# A nanobody interface with a Flavobacteriales ABM domain-containing protein

The starting design was a nanobody (VHH) that sat against an ABM domain-containing protein from Flavobacteriales through CDR2, CDR3 and part of its framework. All structures and changes in binding described here came from computational prediction, and none was measured.

Target sequence: MKKILMTTILIFIIALYSCDSNSSKNISDSVFHNNELISMVYMKSNNKTEKEIDDFSDYYQKRMNELEPNVLSWKFFKSQNGQITLLERYIDEAAIFNHIENVSEGKPMEQDFIKFLDHFLIDSIEYYGKTSQDFKDTIETFGFPISYKELISGFSK

Starting nanobody: EVQLVESGGGTVQPGGSLRLSCEVSGTDFDESAVGWDRQAPGKQRELVATILMNDKTFYADSVKGRFAISRDKDKNTVYLEMNNLKPEDTAVYYCDVIASDEATGRSYQSWGQGTQVTVSS

Folding the sequences together gives this model.
């Protein structure tokens, strides 16, 4: 792209650094979602055994995968001290709103969510990404301790 | 110190009704989730019903349509109305509260001592 070389060295360096982005951009755009939201849910067992937690975690992530196509990832992690961390990736804010609807009364995951509360005590939630005031107002009604962090920079492959 | 005091348990025949009450003190009741668990002999404790801070309610499948959870924020009290009781509802019923500790930023849960519900002929 010779136009960048002709105008500025800094712009040219940036453009060369991003060179051949048509192919990379198609791959990057399909994997890197500009409006992605990441949720980190910190929890502990609600008086369940490790096997019960493992079995239910496996069940719940499969239900999420089946029923919520705009949820990009749902992973349960455990640490030596018994803390359980749930990593959730949503393509955008609308995907989170759809999840909230799906666990509501009369919706497909209502009973899955009551079982979630039977298995896990939520300690706190962290949201990473761009969040609207409407989202904050909605999620804060659930009463869990929440913090929000905005993206400075990053990539996905 | 959080204290939860359950009352209203007892013995009833199948098809009968009971109303459980739980008075909660020592925490900000208005900003807490409150609920009822039960534990039958030889079984694990299970969540029966919960009411979240936004007043959304959730029920275990086994009690949905027969039990109703409610609360009175002015009296710091949560209720469980139990109708059409069955022998399988026999258990110790525990009130629970989940609240946030602002100093630590963590949730905590407390239970009462429980109240016995027995459904038998």

Numbering is sequential along each chain and follows no antibody scheme. Binder L47 and F58 rested on the target helix around I114, while binder L52, M53 and N54 met target T141 to G143. In CDR3, I98, S107 and Q109 lay along the target strand at L121 and I122.

## The CDR2 face and neighbouring CDR1

The first design, M53V, had higher predicted affinity than the start. Both methionine and valine lay against target F142 and G143, so the contacts did not explain the gain, although a shorter, less flexible side chain may cost less to hold in place. This design became the current lead.

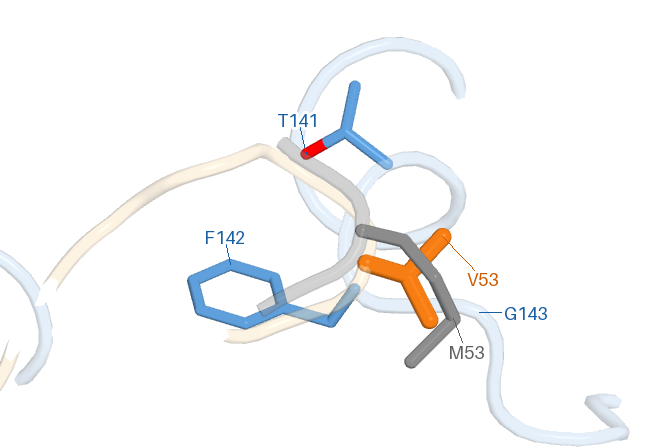
Binder M53V beside target T141, F142 and G143, with the old side chain in gray, the new one in orange and target residues in blue. These views use one predicted model apiece and draw its polar contacts as dashes; the text counts only contacts that most of the models share.

N54W+R106K made predicted affinity far lower. In the current lead, binder N54 hydrogen-bonded to target T141 through both backbone and side chain, and touched F142. Binder R106, in CDR3, formed a salt bridge with target D123. The variant could not be placed reliably, and the effects of its two substitutions could not be separated.

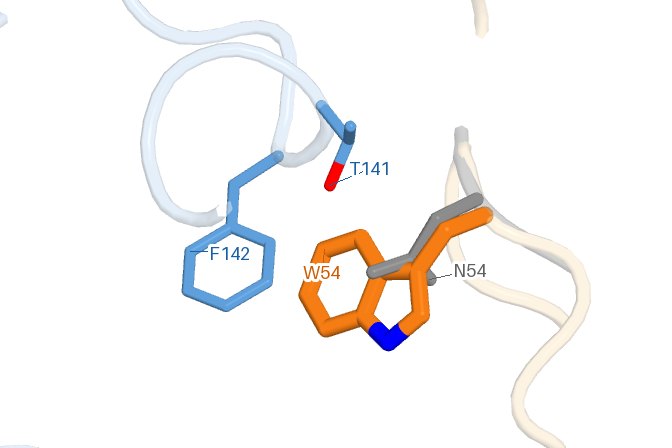
Binder N54W with target T141 and F142.

With T50S+F58Y, predicted affinity fell sharply. Binder T50 had only grazed target L117, whereas binder F58 had rested on F113 and I114. A tyrosine hydroxyl may be unwelcome on that hydrophobic helix face, but with two changes and no dependable model of the complex, the cause stayed open.

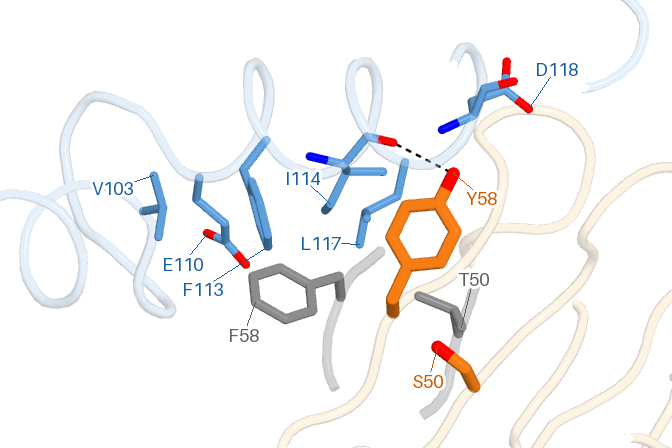
Binder T50S+F58Y near target F113, I114 and L117.

A33I, in CDR1, left predicted affinity about the same and was not kept. Alanine had no consistent partner, while isoleucine reached target G143 and F144. Packing was lost between binder K56 and target F142, and between binder R106 and target D123, which may have offset the gain.

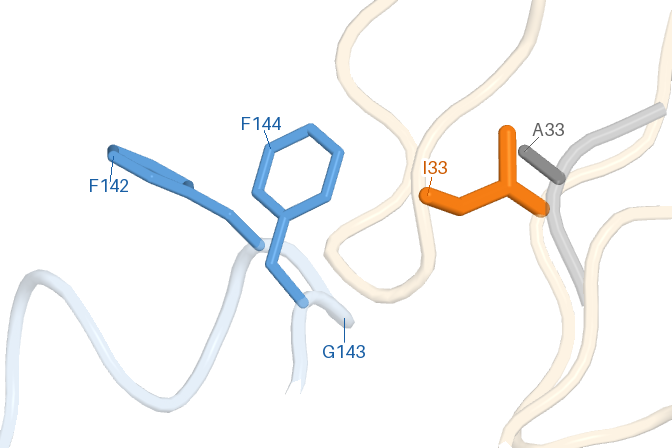
Binder A33I beside target F142, G143 and F144.

## Hydrogen bonds from CDR3 and CDR2

Predicted affinity was much lower for S107Y. In the current lead, the backbone of binder S107 hydrogen-bonded to target K44 and D123, and its hydroxyl bonded to the backbone of I122. The variant had no trustworthy binding geometry. A bulky ring probably could not fit where serine approached the strand so closely.

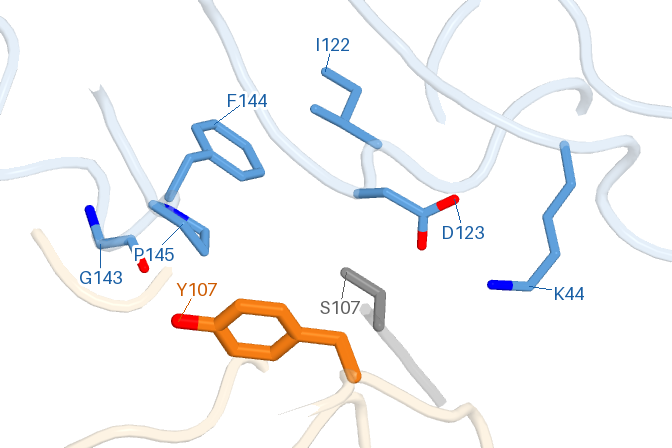
Binder S107Y laid onto the earlier design's pose, near target K44, I122 and D123.

The design N54D+S107Y gave far lower predicted affinity, and its placement was uncertain. Aspartate replaced the amide that had bonded to target T141 with a charged group, while tyrosine replaced the serine facing target I122. Since S107Y alone had caused a large loss, this result said little about N54D.

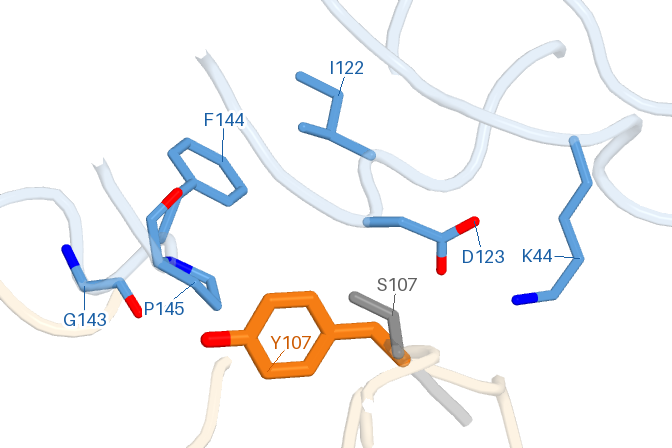
Binder S107Y from the paired design, overlaid on the earlier pose beside target K44, I122 and D123.

N54F on its own lowered predicted affinity greatly. The ring lay against target E140 and T141, but the asparagine's hydrogen bonds to T141 and its contact with F142 were gone. Nonpolar contact apparently could not replace that polar pairing.

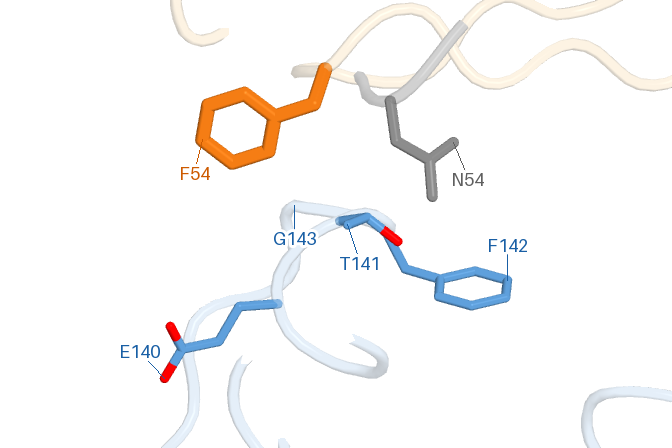
Binder N54F among target E140, T141, F142 and G143.

For Y59P, predicted affinity came out far below that of the current lead. Binder Y59 had used its backbone to hydrogen-bond to target Q111. Proline lacks an amide hydrogen and restricts the backbone, so it may have disturbed this bond or the local fold, though no reliable complex was available to show it.

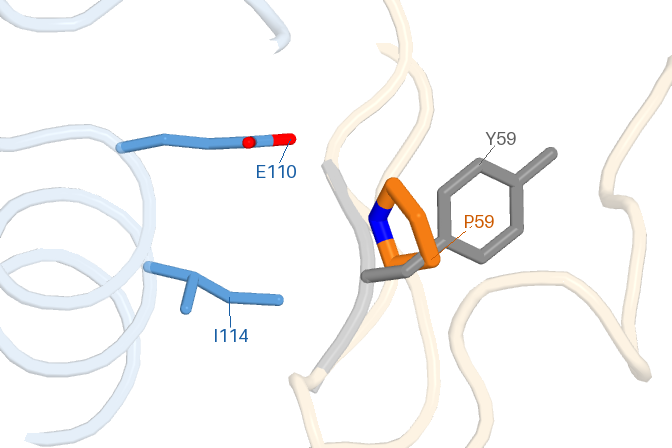
Binder Y59P superimposed on the earlier pose, with target E110 and I114.

S107V brought a steep drop in predicted affinity, and its position on the target was unresolved. Valine is much smaller than tyrosine, but it branches close to the backbone and has no hydroxyl to offer target I122. Even modest nonpolar bulk seemed poorly suited to this site.

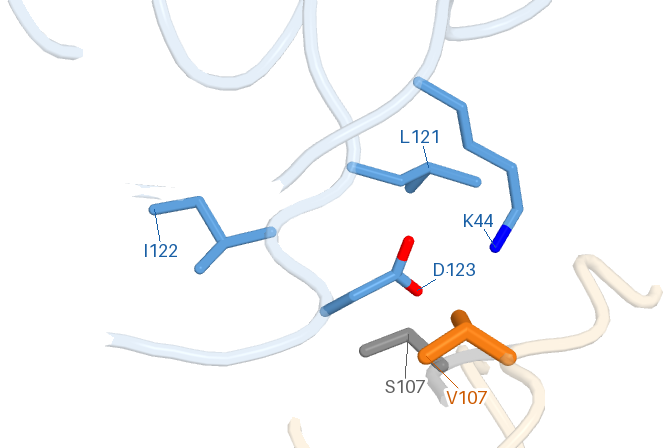
Binder S107V placed on the earlier pose, next to target K44, L121, I122 and D123.

## Side-chain packing in CDR3 and CDR2

R106L raised predicted affinity. The binder's arginine had formed a salt bridge with target D123, but it also sat near the positive charge of target K44. Leucine stayed in contact with D123 and carried no charge, so relief of repulsion may have outweighed the lost salt bridge. The current lead became M53V+R106L.

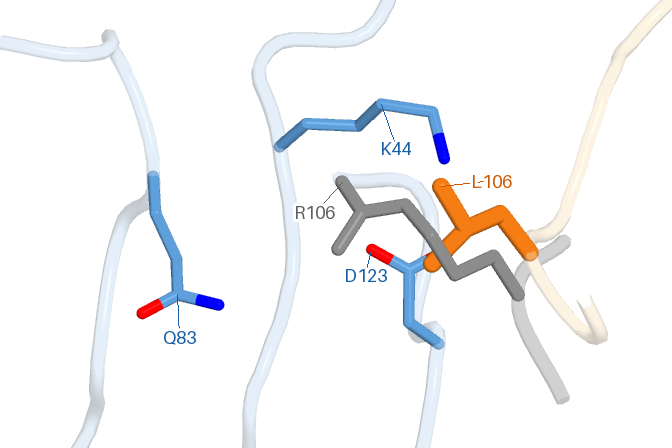
Binder R106L with target K44, Q83 and D123.

In CDR2, L52F produced much lower predicted affinity. Phenylalanine kept the leucine's contact with target F142 and also reached L117. However, binder N54 lost its packing against target F142, and binder F58 no longer met target I114. The larger ring may have gained its contact by displacing its neighbours.

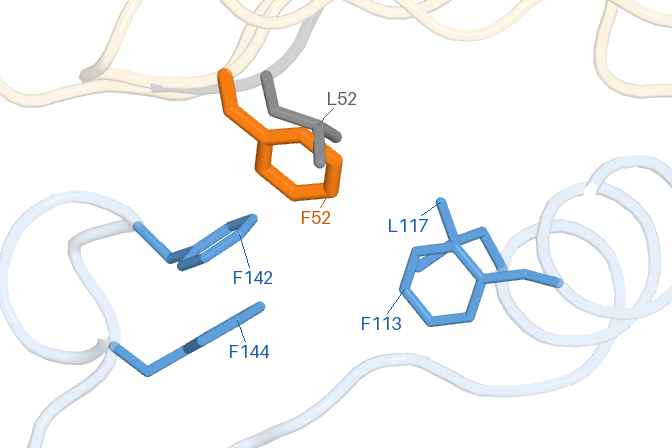
Binder L52F among target F113, L117, F142 and F144.

Under I98L+G105S, predicted affinity was far lower. Binder I98 had leaned on target L121, and binder G105 had just brushed D123 and P145. A different branch point or the loss of glycine's flexibility could have reshaped CDR3, but the complex was too uncertain to interpret, and neither change was tested alone.

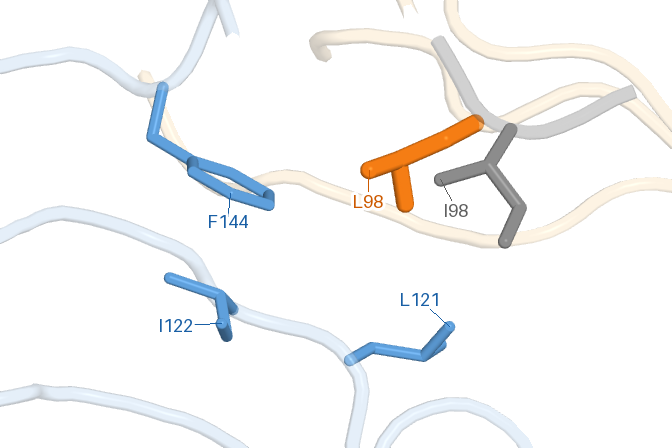
Binder I98L near target L121, I122 and F144.

T57K+S100I yielded higher predicted affinity. Binder position 57 had no persistent target contact before or after. At position 100, where serine had also lacked a partner, isoleucine met target P145, whose ring offers a nonpolar surface. Binder S107 also gained side-chain hydrogen bonds to target K44 and D123. These contacts suggested a better-seated CDR3, but neither substitution was isolated, so the gain belonged to the pair. Both joined the current lead.

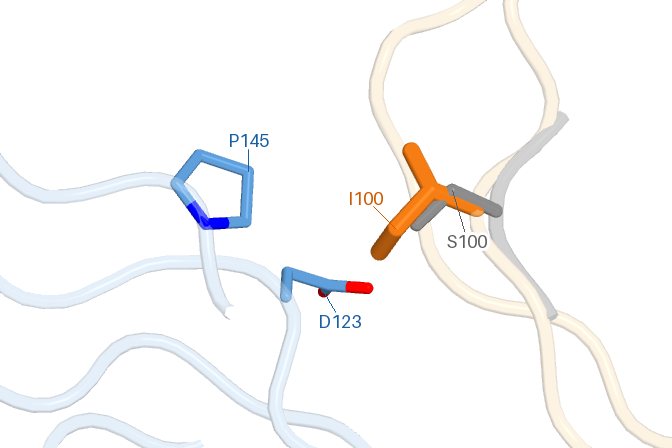
Binder S100I beside target D123 and P145.

## Positions across the three loops

A33I, tried on this updated lead, left predicted affinity essentially unchanged. Isoleucine touched target F144 where alanine had no regular contact. In both backgrounds, added contact here brought no clear benefit, and A33 stayed.

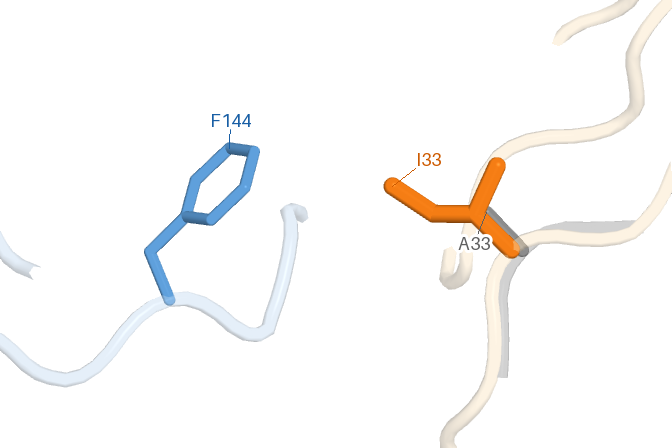
Binder A33I next to target F144.

N54T sent predicted affinity far lower. Threonine still lay against target T141 and F142, but the backbone and side-chain hydrogen bonds to T141 disappeared. Together with N54F, this suggested that the site depended on asparagine's particular bonding geometry, which neither packing nor a different polar group had reproduced.

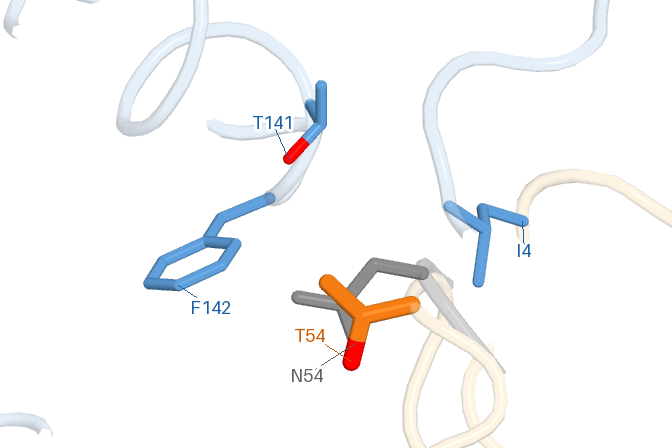
Binder N54T with target I4, T141 and F142.

Predicted affinity held about level with E102P. Neither glutamate nor proline at this CDR3 position made lasting contact with the target, which was consistent with the neutral result. The substitution was not carried forward.

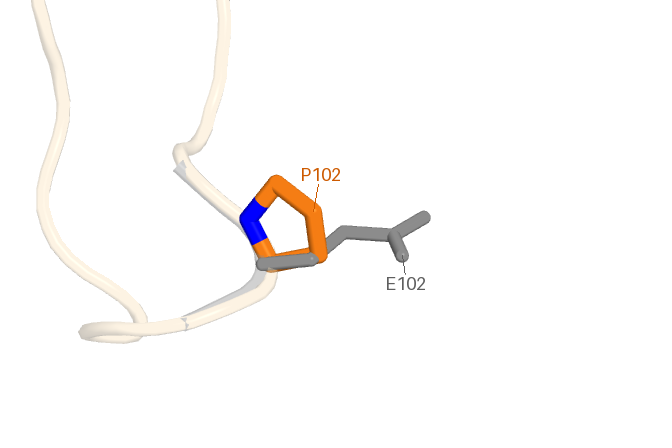
Binder E102P, with no target residue close enough to be drawn.

With S107G, predicted affinity was lower, though the loss was smaller than with tyrosine or valine. Glycine preserved the backbone hydrogen bonds to target K44 and D123 but lost the hydroxyl's bonds to K44, I122 and D123. Across these variants, small size seemed to permit the close approach, and the serine hydroxyl seemed to reinforce it.

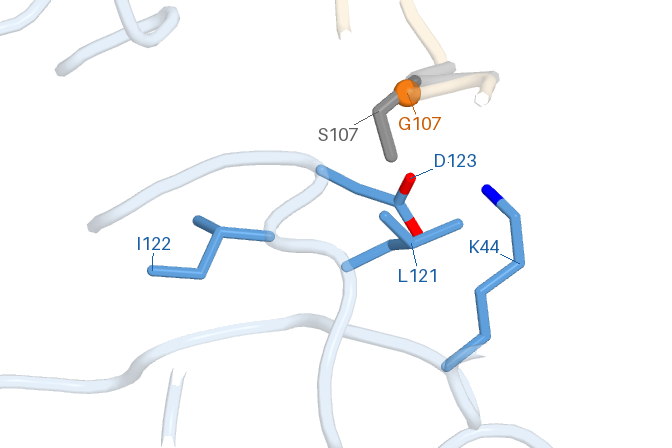
Binder S107G beside target K44, L121, I122 and D123.

## The whole interface

The best design was M53V+T57K+S100I+R106L. Its predicted affinity was far higher than that of the start, and its interface was modelled with confidence.

Final nanobody: EVQLVESGGGTVQPGGSLRLSCEVSGTDFDESAVGWDRQAPGKQRELVATILVNDKKFYADSVKGRFAISRDKDKNTVYLEMNNLKPEDTAVYYCDVIAIDEATGLSYQSWGQGTQVTVSS

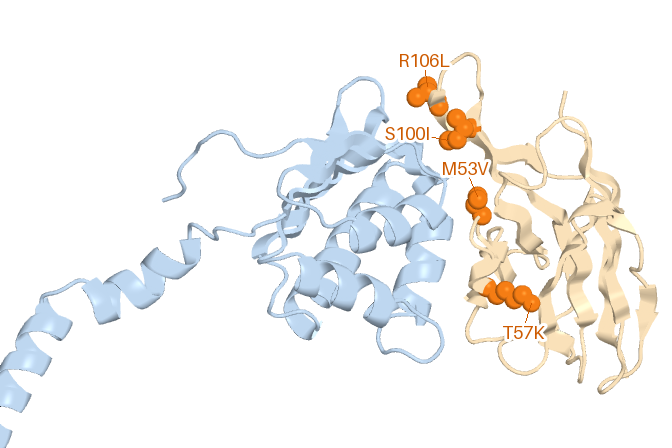
The final complex, with the target in pale blue, the binder in pale orange and the side chains that differ from the start as orange spheres.

The predictions favored a binder with two small polar anchors: asparagine at 54, paired with target T141, and serine at 107, bonded to target K44, I122 and D123. Around them, they favored aliphatic side chains, with L52 against target F142, V53 against G143 and an uncharged L106 beside D123. Binder I100, introduced together with K57, covered target P145.

The best design also kept binder L47 and F58 on the hydrophobic face of the target helix, and binder I98 and Q109 on target L121. Polar support came from binder Y59 and D61 at target Q111, and from a salt bridge between binder K64 and target E110. Of these supporting positions, only 59 was varied alone.

The predictions argued against replacing binder N54 or S107, enlarging L52 to phenylalanine, or putting proline at 59, and probably against a positive charge near target K44. They did not reward extra packing that came at the expense of existing hydrogen bonds or neighbouring contacts.